Side-chain edits in a minibinder against a NUDIX domain-containing protein

The target is a NUDIX domain-containing protein from Bacillales.

Target sequence: MEQKRIREFTATVYVLNEEHNALLFMKRRKPPFAGCFFPPGGHLEPNETPDEAAVREVQEETGYSIRLLSVQVDSNPEPGVVPLAFPINIQLERIDDQHDHIDYIYVGEVLRRERTEAGEEWMWLDAAQLDEEPVPAVIRVVAKRVLQENSSIRGIIALKR

Starting binder sequence: YRRAYRELMAFLRSFPGFDIYLVILMVAAAEREVREAIERGDSEAEIEELIRELREAFREELARRRAEQAERRRQ

Predicted starting complex, target first:
């Protein structure tokens, strides 16, 4: 019989800085991929929704308070139903021989930093730095798209003014 | 302006087949513009005008992207 794999829920957030021209990345210290940059994120806690985990993980790892950028399906929810933030993607990731992550991927924006120190090394990466720094290819593609689309939309708004 | 704002959000959410990246970022940009206008102390009429301008700008951009998508499919 095939070995049953363990699946765990995680959240990942592409966090825009105040100017919306850079994204928040964490530098990985441990193998594999030591020295590579990844977006903040982590496991859901018991009884936590993915969007709650997204906000909490960013604050714990970086000290930044964020707001998730999201949509909800236009509906008339019943009493006791609370719509959650809609992620830009949900994917199943193979982590090792026994573990998978069901990863909820969000975009957020910084509100303010609530403390001066966090437990992890972090950096704001703009589009040029995403090409220069050691960022996994698939993450780089997503990150650059978020920045490019945001820049286009801001340009459209500025032209109407 | 609350009615105009709700109508803008419904418009952005109602485009079937849109890329979720684009929808999320347009909604976020609209929310930011309105919030900043409120913080500046803009009048109700000024905020309603802003919302109308945002709706028109986004409608034009969405139409342009749909036209580009249709052109690529023919090729």
């Amino acid at each position: 019989m095939e070995q049953k794999r363990i699946r765990e829920f995680t959240a990942t957030v592409y966090v825009l800085n105040e100017e919306h021209n850079a994204l928040l990345f964490m530098k990985r210290r441990k193998p594999p991929f030591a020295g590579c940059f990844f977006p903040p994120g982590g496991h859901l806690e018991p009884n936590e929704t993915p969007d709650e985990a997204a906000v909490r993980e960013v604050q714990e790892e970086t000290g930044y308070s964020i707001r998730l950028l999201s949509v909800q399906v236009d509906s008339n929810p019943e009493p006791g139903v609370v719509p959650l933030a809609f992620p830009i993607n949900i994917q199943l990731e193979r982590i090792d021989d026994q573990h998978d992550h069901i990863d909820y991927i969000y975009v957020g924006e910084v509100l303010r930093r609530e403390r001066t120190e966090a437990g992890e090394e972090w950096m704001w990466l703009d589009a040029a730095q995403l090409d220069e720094e050691p960022v996994p290819a698939v993450i780089r593609v997503v990150a650059k798209r978020v920045l490019q689309e945001n820049s286009s939309i801001r340009g459209i708004i500025a032209l109407k003014r | 302006y609350r009615r105009a704002y709700r109508e803008l959000m419904a418009f952005l959410r109602s485009f079937p087949g849109f890329d979720i990246y684009l929808v999320i970022l347009m909604v976020a940009a609209a929310e930011r513009e309105v919030r900043e206008a409120i913080e500046r102390g803009d009048s109700e009429a000024e905020i309603e005008e802003l919302i109308r301008e945002l709706r028109e700008a986004f409608r034009e951009e969405l139409a342009r992207r749909r036209a580009e998508q249709a052109e690529r499919r023919r090729q």

All structures and binding effects described here are computed, and none has been measured.

1. The binder with p.Phe58Asp/p.Arg65Ala is predicted to underperform the parent sequence, here the starting binder, by a wide margin. In the parent, Phe58 in the third helix lies against target Ile153 and Ile157, and Arg65 forms a salt bridge with target Glu149. The variant cannot be placed reliably on the target. Putting a carboxylate on a hydrophobic patch and removing an ion pair are both plausible causes, and their effects cannot be separated.

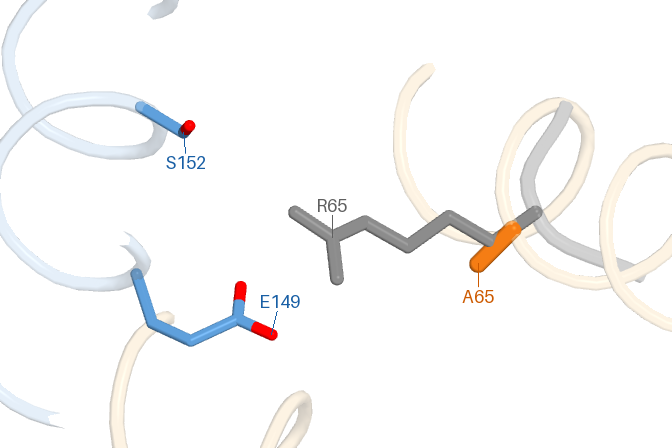
The p.Arg65Ala site near target Glu149 and Ser152, with the variant laid onto the parent's pose (old side chain gray, new one orange, target residues blue). Dashes in these pictures mark polar contacts in a single prediction; only those that persist from model to model count as bonds in the text.

2. The predicted binding call for p.Glu61Pro is essentially no change. Proline touches target Ile156 as glutamate did, suggesting that this third-helix contact needs only some side-chain carbon. Binder Leu25 and Phe58 add contacts with target Asn150 and Ile156, respectively, while binder Glu60 loses its salt bridge to target Lys160. The parent keeps Glu61.

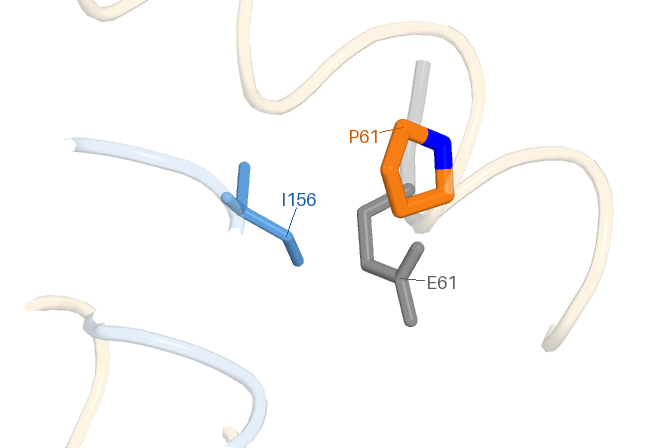
The p.Glu61Pro edit beside target Ile156.

3. The edit p.Tyr21Ile likely favors complex formation. Tyr21, early in the binder's second helix, contacts target Ile88, Val142, Arg145 and Val146. Isoleucine keeps all but Val142, and binder Leu25, a turn along, now reaches target Val146 and Asn150. A compact aliphatic side chain may let the helix settle against this largely nonpolar surface better than a phenol ring does. The variant becomes the parent sequence.

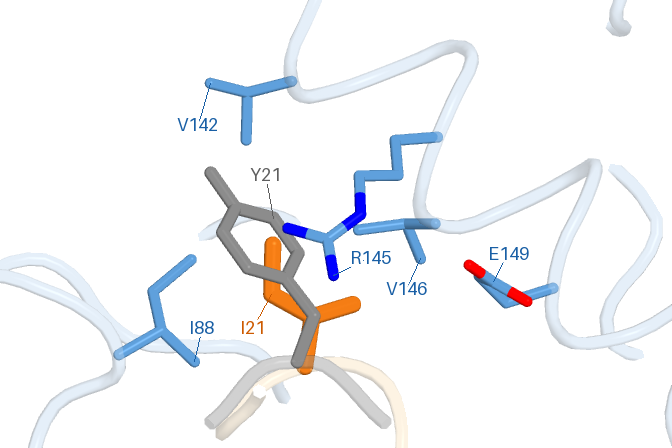
The p.Tyr21Ile edit among target Ile88, Val142, Arg145, Val146 and Glu149.

4. The binder with p.Ile20Glu is expected to roughly match the parent sequence. Ile20, at the start of the second helix, rests on target Val71, Phe86 and Ile88, whereas glutamate only grazes Phe86, Pro87 and Ile88. Binder Arg13 meanwhile gains a backbone hydrogen bond and side-chain packing at target Gln72, which may offset the lost hydrophobic contact. Ile20 is retained.

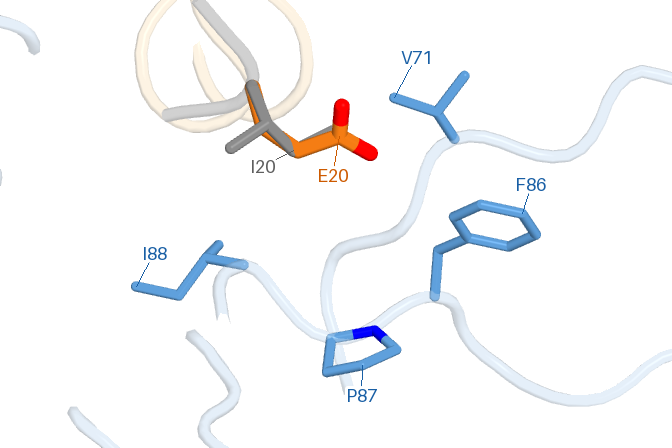
The p.Ile20Glu edit near target Val71, Phe86, Pro87 and Ile88.

5. The computed binding call for p.Val27Ile/p.Glu31Arg is a gain. Both sites lie on the second helix. Val27 has no persistent contact in this parent, and the larger isoleucine just reaches target Ser70 and Val71. At position 31, a salt bridge with target Arg67 gives way to two positive charges close together, ordinarily a poor exchange. These contacts do not readily explain the gain, and neither edit can be credited alone. Both are carried forward.

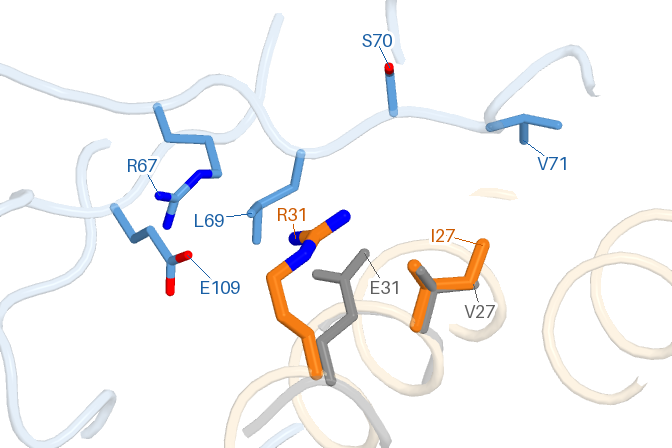
The p.Val27Ile/p.Glu31Arg edits with target Arg67, Leu69, Ser70, Val71 and Glu109.

6. The pair p.Leu54Phe/p.Arg65Gln likely disfavors complex formation, and strongly. Phenylalanine keeps the third-helix contact that Leu54 makes with target Ile157, but neutral glutamine only brushes target Glu149, where Arg65 formed a salt bridge. The bridges from binder Asp19 to target Arg145 and from binder Glu60 to target Lys160 also disappear. Lost charge pairing is a reasonable explanation, although the bulkier ring may contribute. Neither edit is kept.

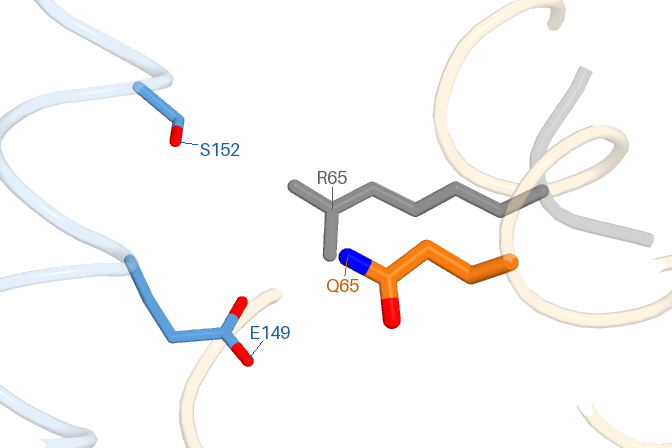
The p.Arg65Gln edit opposite target Glu149 and Ser152.

7. The binder with p.Glu49Arg/p.Leu62Ile is predicted to be about level with the parent sequence. Neither third-helix position holds a lasting contact with the target, before or after. A charge reversal and a change in branching apparently matter little away from the interface, and the parent stands.

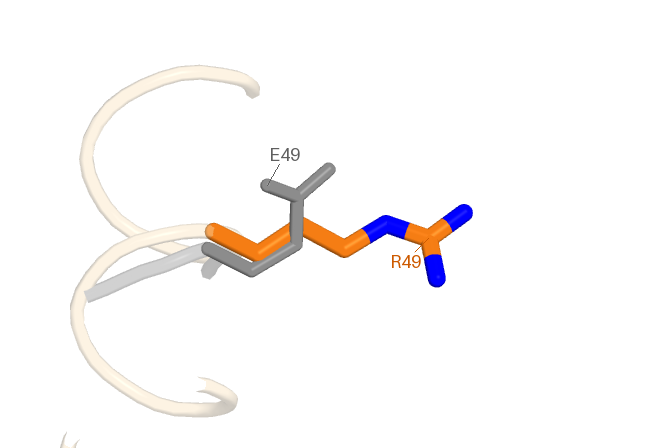
The p.Glu49Arg edit, with no target residue near enough to be drawn.

8. The modelled binding call for p.Ala57Asp/p.Arg65Asn is a large loss. Ala57 in the third helix touches target Lys160; aspartate adds a salt bridge to it and a contact with target Ile156. The short, neutral Asn65, however, scarcely reaches target Glu149, and binder Arg32 loses hold of target His20. Each replacement of Arg65 so far accompanies a large loss, which implicates its salt bridge, though always alongside another edit. The variant is set aside.

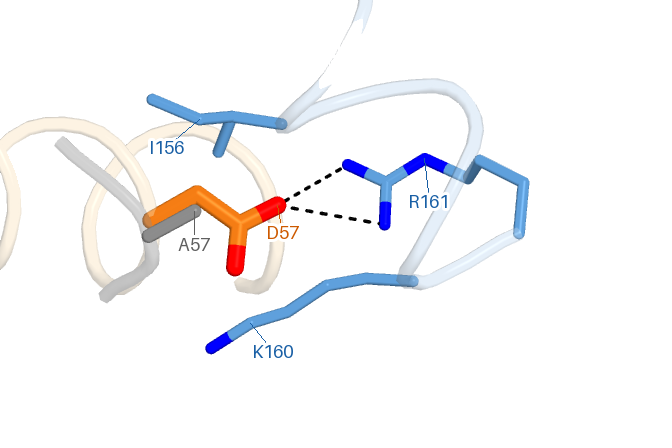
The p.Ala57Asp edit near target Ile156, Lys160 and Arg161.

9. The pair p.Leu25Glu/p.Arg32Gln likely disfavors complex formation. Leu25, in the second helix, sits against target Val146, Glu149 and Asn150. Glutamate touches the same residues but brings a negative charge next to Glu149, where it is probably both repelled and poorly hydrated. Gln32 gives up the hydrogen bond and packing that arginine has with target His20. A new salt bridge from binder Arg31 to target Glu109 does not rescue the variant, and the parent is unchanged.

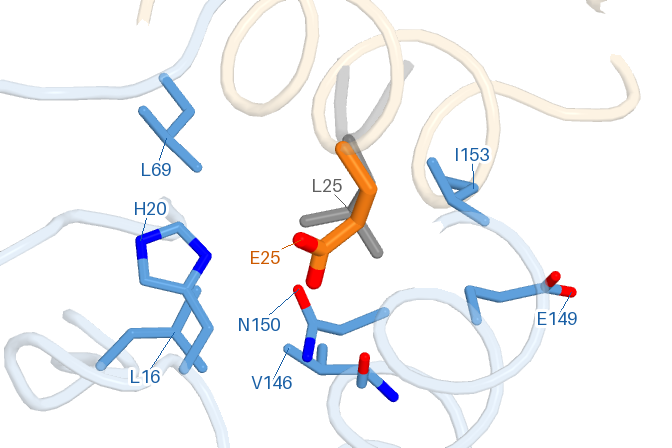
The p.Leu25Glu edit amid target residues including Val146, Glu149, Asn150 and Ile153.

10. The binder with p.Arg35Glu is expected to perform much like the parent sequence. Arg35, late in the second helix, has no stable partner in this parent, and glutamate makes only glancing contact with target Arg67. Binder Arg31 gains packing against Arg67 and a salt bridge with target Glu109. The charges look better matched, but no clear benefit follows, and the edit is not adopted here.

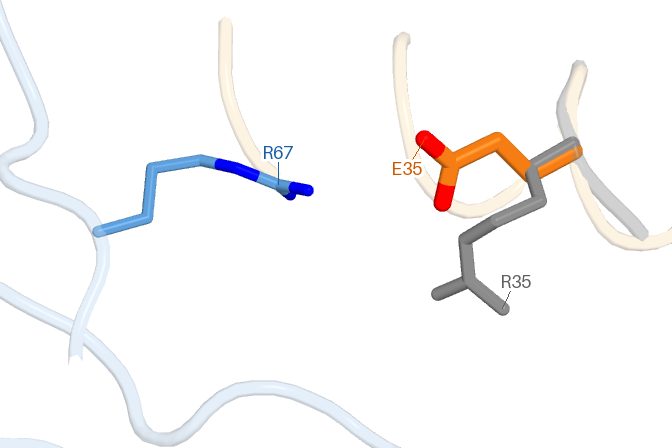
The p.Arg35Glu edit near target Arg67.

11. The predicted binding call for p.Arg32Lys/p.Glu61Asp is no appreciable change. Lysine loses the hydrogen bond from Arg32 to target His20 and merely skims Glu18 and His20, but it also avoids arginine's close approach to positively charged target Arg154. The shorter Asp61 still meets target Ile156. Both edits preserve charge and appear tolerated together, but neither is kept.

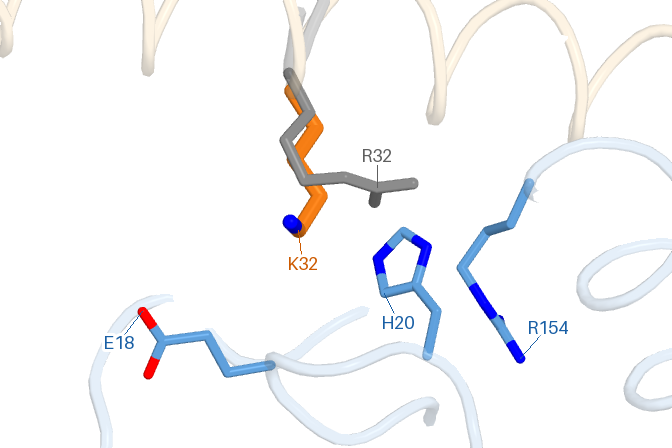
The p.Arg32Lys edit near target Glu18, His20 and Arg154.

12. The edit p.Ile24Thr likely favors complex formation. Ile24, in the second helix, contacts target Leu69, Ser70 and Val107; threonine keeps Leu69 and Ser70 and exchanges Val107 for Ile88. Binder Val23 gains contact with target Val71, and like-charge approaches from binder Asp19 to target Glu149 and from binder Arg31 to target Arg67 recede. Threonine retains the branched shape with less bulk, which may seat the helix better. This variant is the new parent.

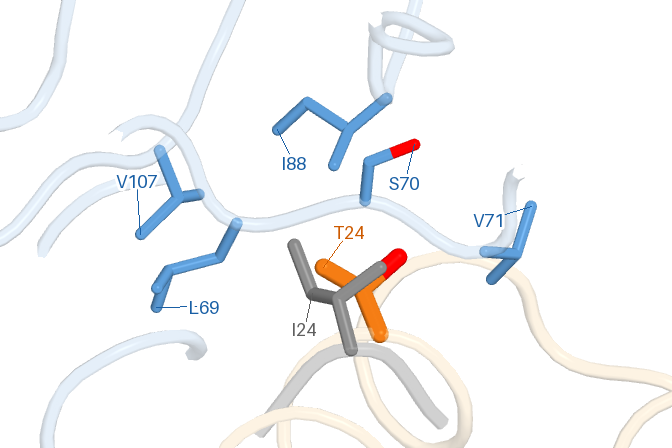
The p.Ile24Thr edit among target Leu69, Ser70, Val71, Ile88 and Val107.

13. The binder with p.Val23Leu/p.Ala57Asp is predicted to underperform the parent sequence. Val23 in the second helix rests against target Val71, a contact that weakens with the longer leucine. Asp57 again touches target Ile156 and pairs with Lys160, while binder Asp19 moves close to the like-charged target Glu149. Either edit could be responsible, but both variants with Asp57 lose ground, so its probably exposed salt bridge seems to be worth little. Both edits are dropped.

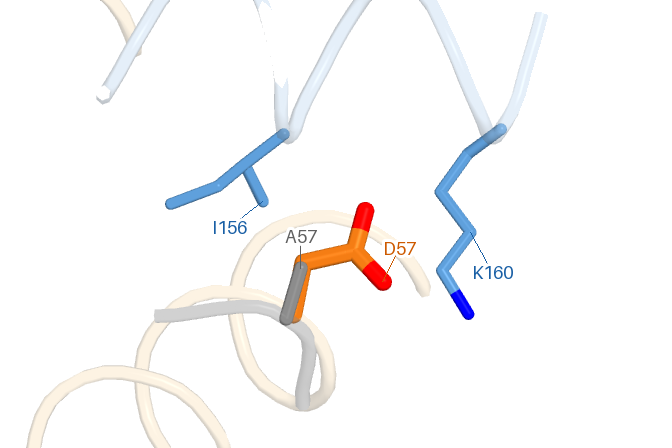
The p.Ala57Asp edit beside target Ile156 and Lys160.

14. The computed binding call for p.Arg32Lys on its own is little or no change. In this parent, Arg32 hydrogen-bonds to target His20 and forms a salt bridge with Glu109, while lying close to Arg154. Lysine has only faint contact with target Glu18 and His20. The favorable and unfavorable interactions of arginine may nearly cancel. Arg32 stays.

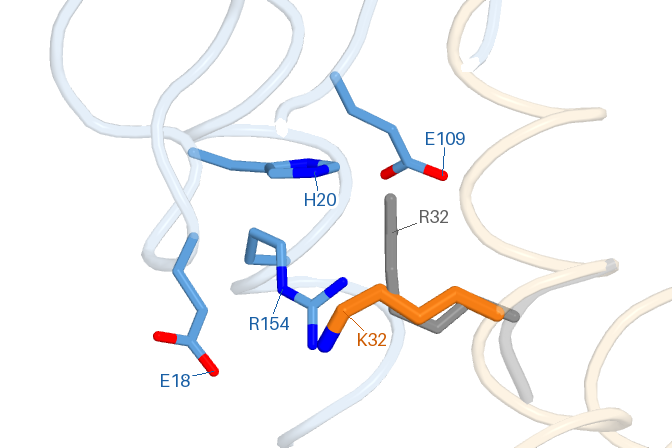
The p.Arg32Lys edit with target Glu18, His20, Glu109 and Arg154.

15. The pair p.Pro16Ala/p.Arg35Glu likely favors complex formation. Pro16, at the end of the first helix, has no regular target contact, and alanine lightly touches target Val71. At position 35, a like-charge approach to target Arg67 becomes a salt bridge. That is an attractive explanation, but p.Arg35Glu alone made no clear difference in variant 10, so the gain may depend on Ala16, which frees the backbone, or on the Thr24 acquired since. Both edits enter the parent sequence.

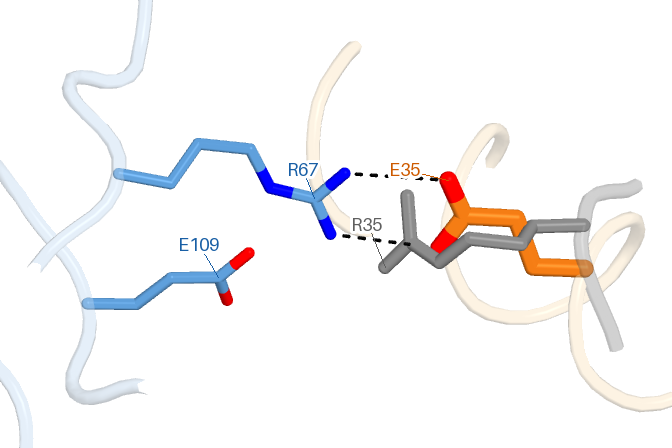
The p.Arg35Glu edit with target Arg67 and Glu109.

16. The binder with p.Ala57Asn is expected to match the parent sequence closely. Asparagine shifts the contact from target Lys160 to Ile156. Near target Arg161, a salt bridge from binder Glu33 and a like-charge approach from binder Arg40 both vanish, possibly offsetting each other. Position 57 evidently has room for a neutral side chain the size of aspartate, but with no advantage, and Ala57 remains.

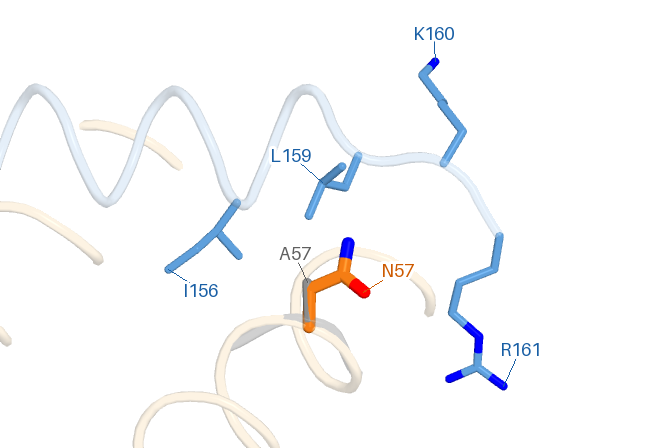
The p.Ala57Asn edit near target Ile156, Leu159, Lys160 and Arg161.

17. The modelled binding call for p.Arg13Gln is no real change. Like arginine, glutamine at this first-helix position lies against target Val71 and hydrogen-bonds to its backbone. The interaction appears to need reach and a hydrogen-bonding group more than a positive charge. Arg13 is retained.

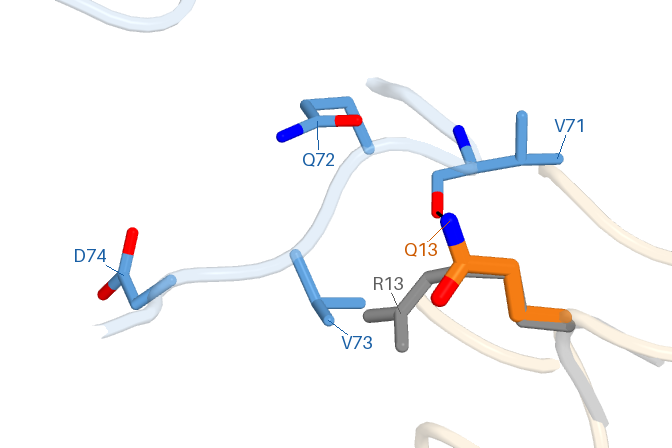
The p.Arg13Gln edit alongside target Val71, Gln72, Val73 and Asp74.

18. The pair p.Ala57Leu/p.Phe58Arg likely disfavors complex formation severely. In the parent, Ala57 touches target Lys160 and Phe58 spans target Ile153, Ile156 and Ile157. No dependable bound arrangement emerges for the variant. As in variant 1, a charged residue replaces the ring, suggesting that this isoleucine patch needs a hydrophobic partner, although an accompanying edit shares suspicion both times. The parent is kept.

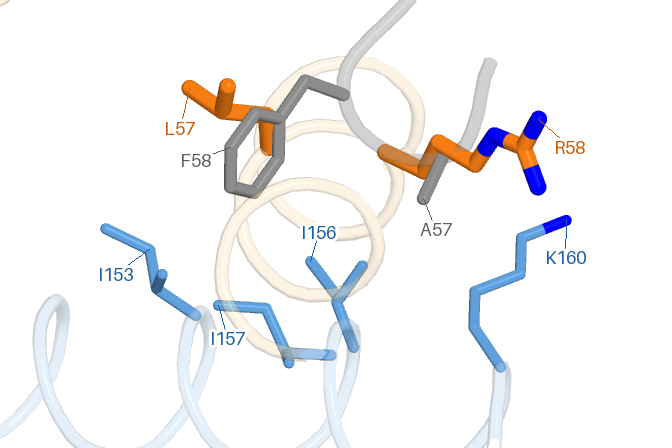
The p.Ala57Leu/p.Phe58Arg edits, with the variant laid onto the parent's pose beside target Ile153, Ile156, Ile157 and Lys160.

19. The binder with p.Arg32Asp is predicted to roughly equal the parent sequence. Aspartate gives up hydrogen bonds to target His20 and the backbone of Glu18, and sits near the like-charged Glu109. The contacts do not explain why this costs so little. Such tolerance at position 32 makes p.Leu25Glu the likelier source of the loss in variant 9. The edit is not taken up.

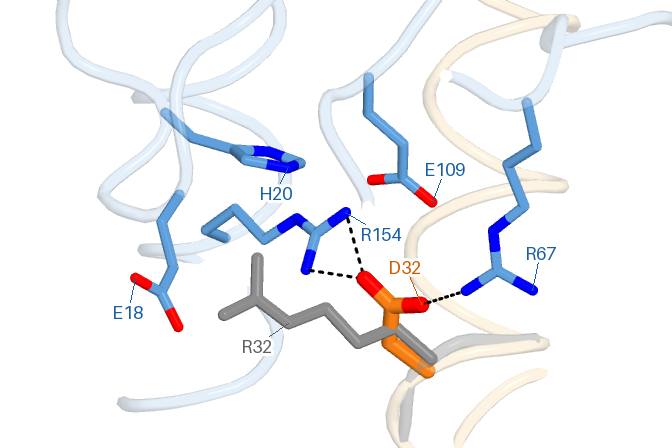
The p.Arg32Asp edit among target Glu18, His20, Arg67, Glu109 and Arg154.

The best design overall is variant 15, which carries p.Pro16Ala/p.Tyr21Ile/p.Ile24Thr/p.Val27Ile/p.Glu31Arg/p.Arg35Glu. It is predicted to bind far better than the starting binder, and its interface is modelled with confidence.

Final binder sequence: YRRAYRELMAFLRSFAGFDIILVTLMIAAARREVEEAIERGDSEAEIEELIRELREAFREELARRRAEQAERRRQ

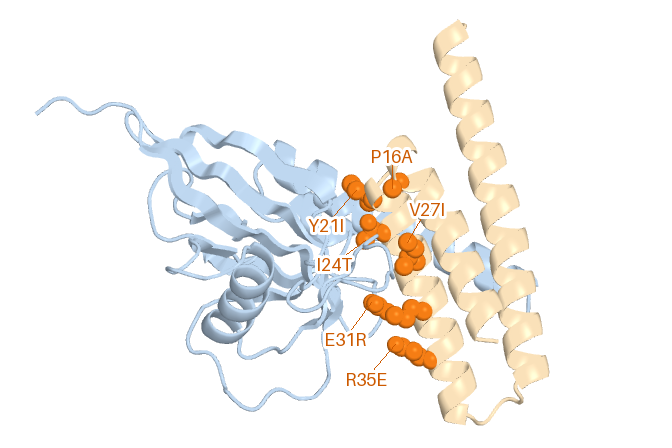
The whole final complex, with the target pale blue, the binder pale orange and the side chains that differ from the start as orange spheres.

Against this target, the predictions favor compact side chains where the binder's second helix meets target Leu69, Val71, Ile88 and Val146. Ile21 and Thr24, each smaller than the residue it replaces, are the only individually established gains in predicted binding. Val23 and Ile27 cover target Val71, and position 25 seems best kept nonpolar beside target Val146 and Glu149.

On the third helix, the predictions favor keeping Phe58 over target Ile153, Ile156 and Ile157, with Leu54 alongside, and a long, positive Arg65 to pair with target Glu149. Glu35 opposite target Arg67 is also favored, in company with Ala16. These preferences are inferred from paired edits. Positions 13, 20, 32 and 61 accept the alternatives tried with little predicted effect.

The changes to avoid, on the same paired evidence, are a charge at position 58, a neutral residue at 65, an acid at 25, and aspartate at 57 even though it forms a salt bridge. Overall, the predictions favor a close hydrophobic fit and preserving the ion pair with target Glu149 over simply adding polar contacts at the margins.